Engineer: The target is a DUF465 domain-containing protein from Desulfovibrionales: MEQYELDLITKYGDQDPQIKELWEEHLSLERELERFANKPFLSPQEESQMKEIKKRKLAGKSKLQDLLEEYRKREA

The starting design is a nanobody, numbered sequentially along its chain: QVQLQESGGGLVQAGGSLRLSCAASGRTFSRLSAGWFRQAPGKEREFVATVSSDGSRTVYADFVKGRFTLSRDNAKNMVYLQMNSLKPEDTAVYYCGASLFSGPNTRDEGYYYWGQGTQVTVSS

In silico complex, binder last:
Amino acid sequence: MEQYELDLITKYGDQDPQIKELWEEHLSLERELERFANKPFLSPQEESQMKEIKKRKLAGKSKLQDLLEEYRKREA
Amino acid sequence: QVQLQESGGGLVQAGGSLRLSCAASGRTFSRLSAGWFRQAPGKEREFVATVSSDGSRTVYADFVKGRFTLSRDNAKNMVYLQMNSLKPEDTAVYYCGASLFSGPNTRDEGYYYWGQGTQVTVSS
């Protein structure tokens, strides 16, 4: 996440529950991925779970970025 | 950008007191809620106390039982944790965190900025 995106989250996140939920999900998914990164190897089930978490994180990040862009446009 | 630095840890006898400080850089810190978490060896990081951005709302973990007091001074970009009646089970590394939001948060997943931690050791 770029610094200007973090600034938008802080500015609008207290008043928009969708921003807050997407952001908190993003941080939670990052923590789950760190657990896999700390392992020397992964089982096939763990690799599948890790790929699913990465996919959810990318989708959530894209949705958050779209929402933040709408707020940025309103400021222009 | 917010950067956090803890200080005030050390060795203290049971029943003693310590005051932890968290110095923040960045003008936006006054817009962000802050919290203290701790982690003992072999344990998960656990919530200690959190305060809203303006200092008006404070939440403590149940184990605190009135022994710790959290405050903040936005003019100085400081957060303080006064720890009294310390017990050996309070021994841990204490971390200062800040969220991106104004409201207090008891979950470490809600915190984006973190300090390096300060060691508190309580001897019997």

How does it sit?

Analyst: Its CDR3 loop lies against a helical surface. Binder L100, F101 and Y112 pack around target W23, with L100 and F101 also touching target I9. Binder S102 hydrogen-bonds to target D14, and binder D108 forms a salt bridge with target R31. All structures and binding effects here are computed predictions, not experimental findings. Each design is compared with the template, the best one so far.

Engineer: What about E109Q in CDR3? The glutamate only grazes target L27, S28 and R31.

Analyst: The swap is predicted to be neutral, so the template stays. Q109 packs on target R31, but framework R45 also comes near that like charge, perhaps offsetting any gain.

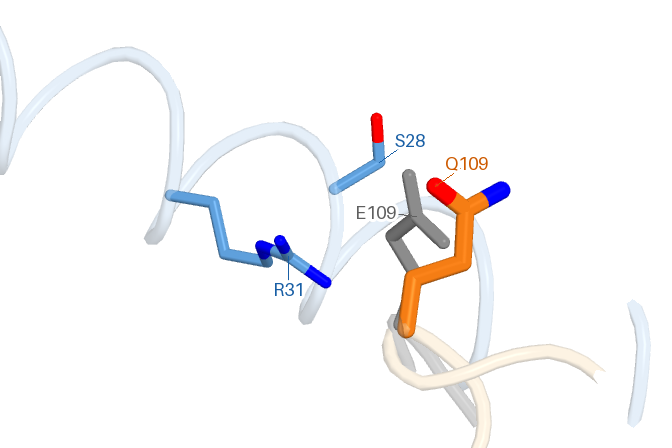
E109Q near target S28 and R31, with the old side chain gray, the new one orange and target residues blue. Each close-up shows one of several predicted models, with close polar atoms joined by dashes; only those that persist from model to model count as bonds in the text.

Engineer: And Y111Q? That CDR3 tyrosine just brushes target L27.

Analyst: Predicted binding is sharply reduced, and no reliable pose emerges. So light a contact doesn't explain that; the ring may support the loop's shape.

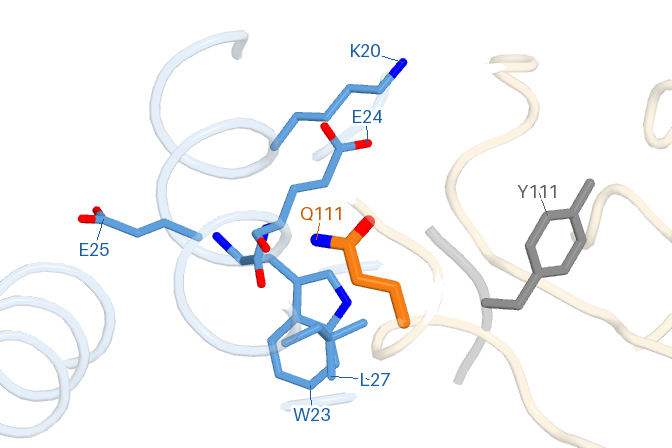
Y111Q laid onto the template's pose, near target K20, W23, E24, E25 and L27.

Engineer: Binder L100 rests on target I9 and W23, and its backbone hydrogen-bonds to target T10. What does L100F do?

Analyst: Predicted affinity falls steeply, with no dependable placement of the nanobody. The rigid ring is probably too bulky for this spot.

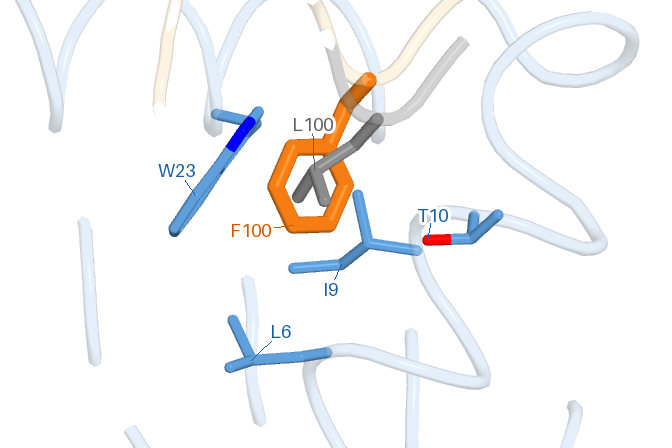
L100F beside target L6, I9, T10 and W23.

Engineer: How about G110P, where the CDR3 glycine hardly reaches target L27?

Analyst: It is predicted to be deleterious. Proline only skims target E24 and L27, so it may constrain the backbone while adding little packing.

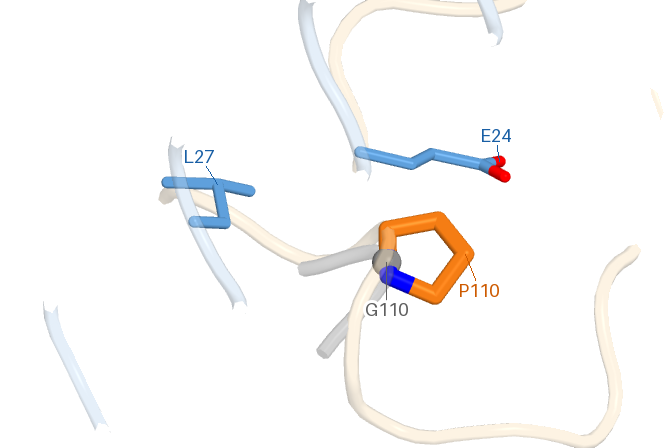
G110P with target E24 and L27.

Engineer: N105, also in CDR3, lightly touches target E24. What happens with N105R?

Analyst: Predicted binding is reduced. The arginine forms a salt bridge with E24 but also approaches target K20, and that repulsion may outweigh the new pairing.

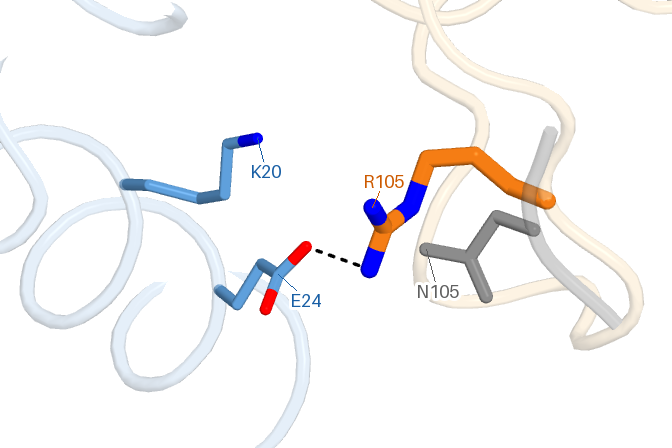
N105R with target K20 and E24.

Engineer: Binder F101 packs against target I9, G13, K20 and W23. How does F101I fare?

Analyst: The swap is predicted to be strongly deleterious, and the pose becomes uncertain. Isoleucine is still hydrophobic, but it branches right next to the backbone, which may fit poorly against the helix.

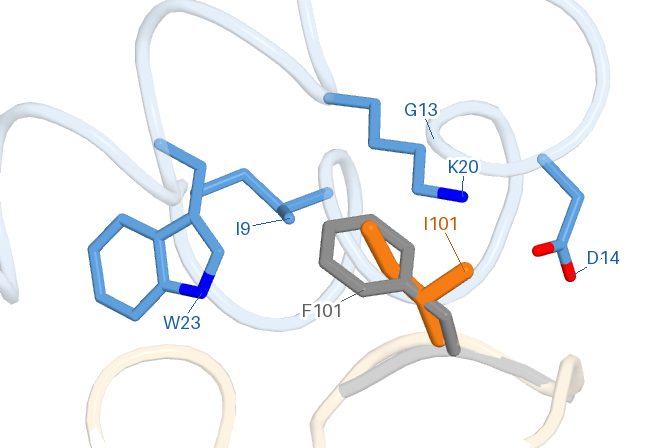
F101I among target I9, G13, D14, K20 and W23.

Engineer: What of Y112E? The binder's tyrosine lies on target L6 and W23.

Analyst: Predicted affinity falls a long way, leaving no trustworthy pose. A charged carboxylate is likely a poor substitute for a ring on this hydrophobic patch.

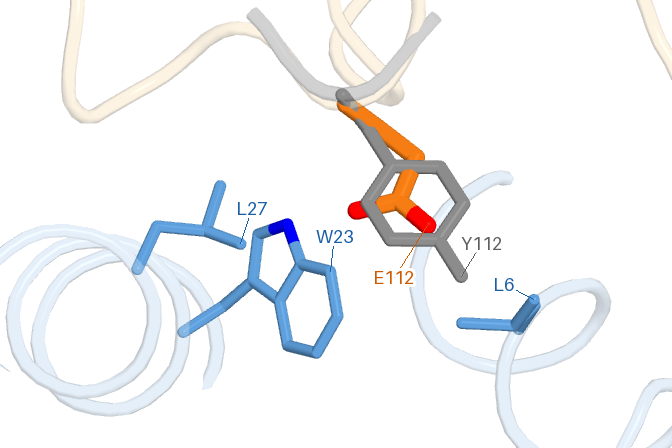
Y112E near target L6, W23 and L27.

Engineer: And L100T, replacing the leucine on target I9 and W23?

Analyst: Predicted binding is greatly reduced, without a settled pose. Threonine is shorter and more polar. Taken with phenylalanine, this suggests the site needs leucine's size and shape.

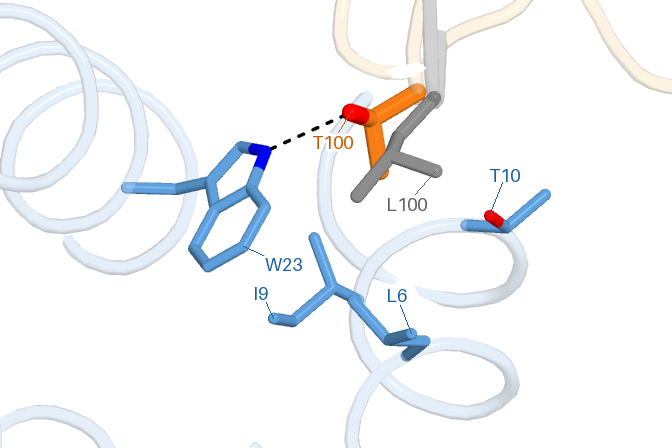
L100T beside target L6, I9, T10 and W23.

Engineer: What does G110D do to the glycine that grazes target L27?

Analyst: Predicted affinity falls. The aspartate packs against target E24, putting two negative charges together, which probably costs more than binder E109 gains by now resting on target R31.

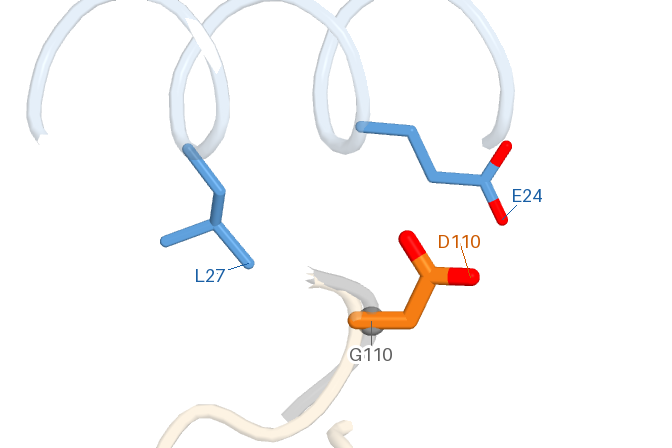
G110D with target E24 and L27.

Engineer: In CDR1, L32 makes faint contact with target T10. What about L32S?

Analyst: That one is predicted to be deleterious. Serine keeps no steady target contact, presumably being too short. Elsewhere, binder E109 packs on target S28, and binder R45 nears the like charge of target R31.

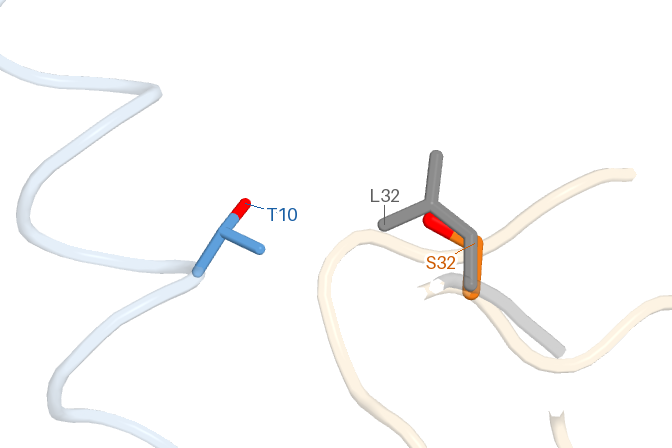
L32S near target T10.

Engineer: How does Y112Q do, in place of the ring on target L6 and W23?

Analyst: Predicted binding is heavily reduced, and no convincing pose appears. Glutamine is uncharged, so the loss shared with glutamate probably comes from removing the aromatic surface.

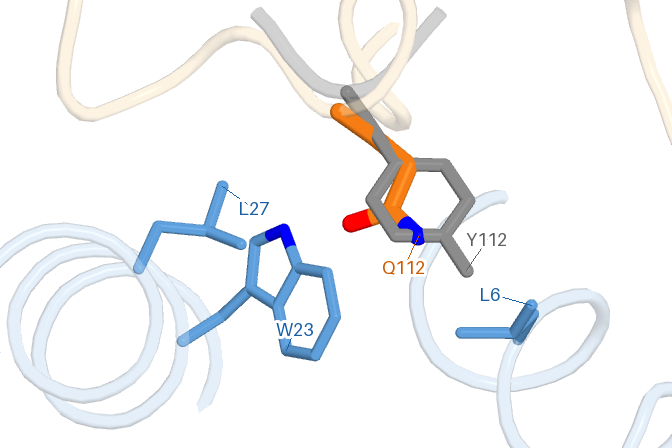
Y112Q near target L6, W23 and L27.

Engineer: And G110L, at the glycine that barely meets target L27?

Analyst: It is predicted to be beneficial and becomes the template. Leucine packs on target E24, and the binder's R31 in CDR1 now rests on target T10. Leucine likely covers the glutamate's carbon stem without aspartate's charge or proline's rigidity.

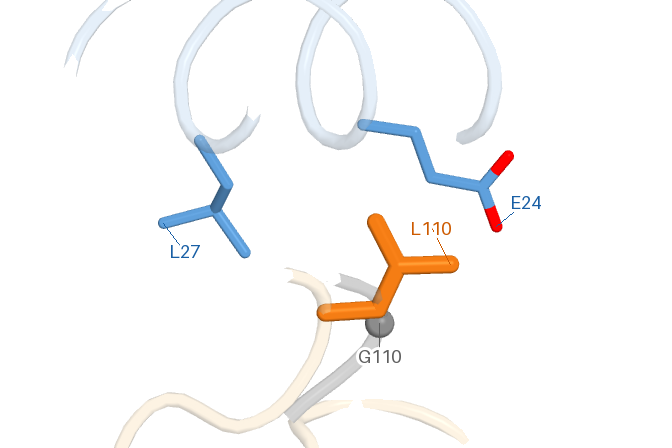
G110L with target E24 and L27.

Engineer: Binder S102 hydrogen-bonds to target D14 through both side chain and backbone. What does S102R do?

Analyst: Predicted affinity falls sharply. The backbone bond survives, but the arginine side chain bonds to the backbone of target T10 and K11 instead of D14. Binder F101 gains contact with D14, while binder R31 leaves T10. The small hydroxyl's bond seems hard to replace, even with an opposite charge.

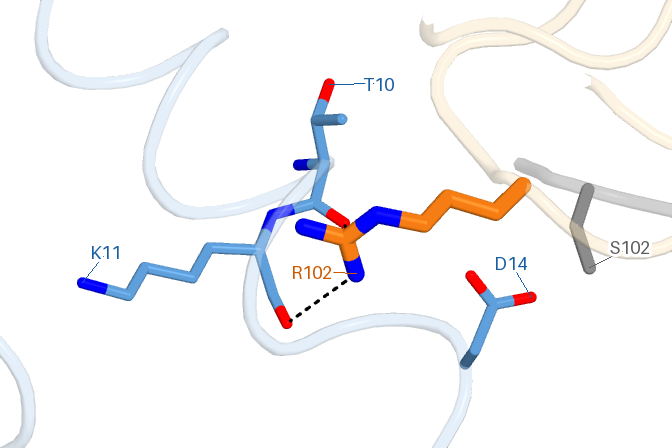
S102R with target T10, K11 and D14.

Engineer: In this template, binder L32 packs on target T10. How about L32Q?

Analyst: Predicted binding is improved, and the swap joins G110L in the template. Glutamine keeps the packing and adds a hydrogen bond to T10. It apparently combines the reach serine lacks with a polar tip suited to threonine.

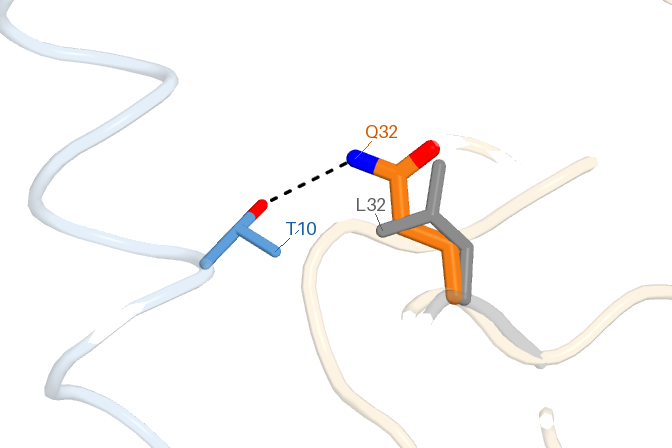
L32Q near target T10.

Engineer: T28 in CDR1 just brushes target D7. What happens with T28R?

Analyst: The swap is predicted to be deleterious. Arginine forms a salt bridge with D7, and binder Q1 gains a backbone hydrogen bond to target Q3, but binder Q32 loses its packing on target T10. An exposed salt bridge may not repay that disturbance.

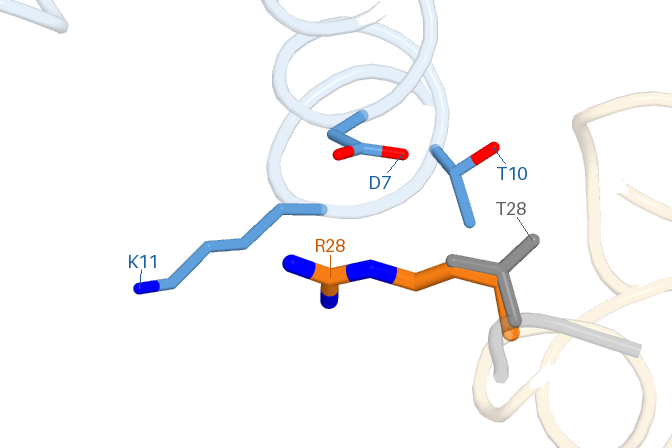
T28R with target D7, T10 and K11.

Engineer: And L110T, replacing the leucine that packs on target E24?

Analyst: Predicted affinity falls. Threonine only grazes target E24 and L27, so the lost packing is the likely cause. Binder Q1 gains a backbone bond to target Q3 and binder R45 moves away from target R31, evidently without compensating.

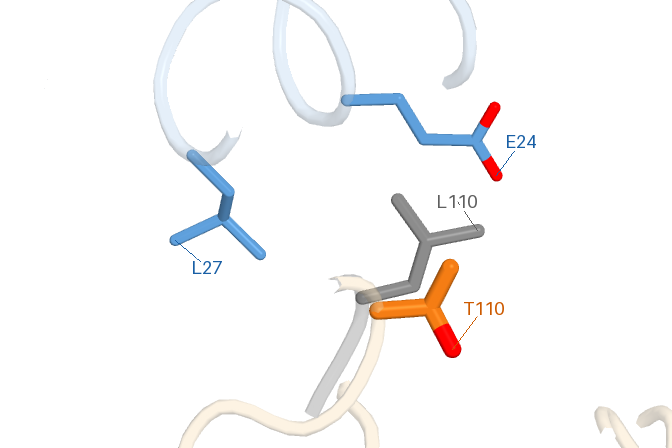
L110T with target E24 and L27.

Engineer: What about F101L, changing the ring that sits on target I9, G13, K20 and W23?

Analyst: Predicted affinity rises, making this the template. Leucine keeps I9, G13 and K20, and trades W23 for target D14. Binder L100 now also packs on target L6, and binder E109 on target R31. Like phenylalanine and unlike isoleucine, leucine branches farther from the backbone, and its smaller size may let the loop settle closer.

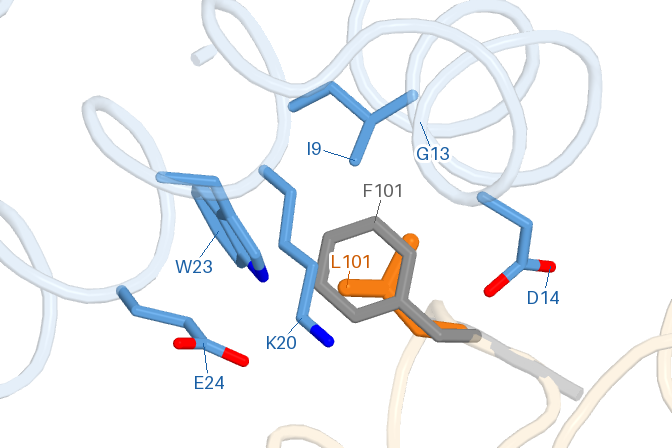
F101L among target I9, G13, D14, K20, W23 and E24.

Engineer: Which design is best overall?

Analyst: L32Q+F101L+G110L, with a confidently modelled interface and predicted binding greatly improved over the start: QVQLQESGGGLVQAGGSLRLSCAASGRTFSRQSAGWFRQAPGKEREFVATVSSDGSRTVYADFVKGRFTLSRDNAKNMVYLQMNSLKPEDTAVYYCGASLLSGPNTRDELYYYWGQGTQVTVSS

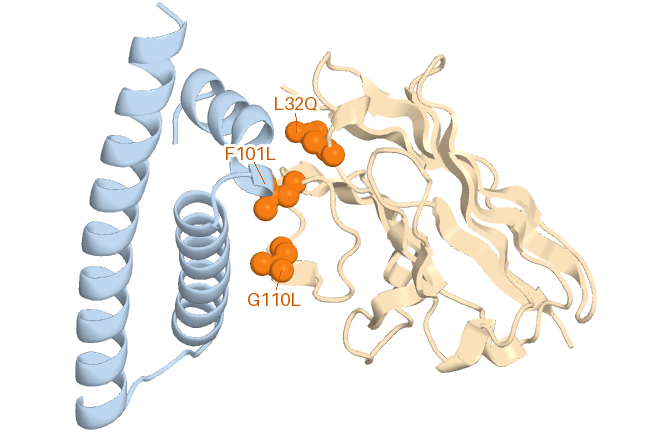
The whole final complex, with the target pale blue, the binder pale orange and side chains that differ from the start as orange spheres.

Engineer: So what does this target want from a binder?

Analyst: The predictions favor a well-fitted hydrophobic CDR3 core: leucine at 100 on target L6, I9 and W23, leucine at 101 on target I9, G13, D14 and K20, and tyrosine at 112 on target L6 and W23. Another leucine at 110 covers target E24 and L27, and tyrosine at 111 is worth keeping despite its light contact.

Around that core they favor uncharged hydrogen-bonding side chains, serine at 102 for target D14 and glutamine at 32 for target T10. Binder D108 still pairs with target R31, and binder R107 bonds to target S28, though no swap tests either.

They disfavor a ring or a short polar residue at 100, isoleucine at 101, loss of either tyrosine, serine at 32, and proline, aspartate or threonine at 110. Arginine at 28, 102 or 105 is also best avoided: a nearby acidic target residue, even with a new salt bridge, is not enough to raise predicted affinity.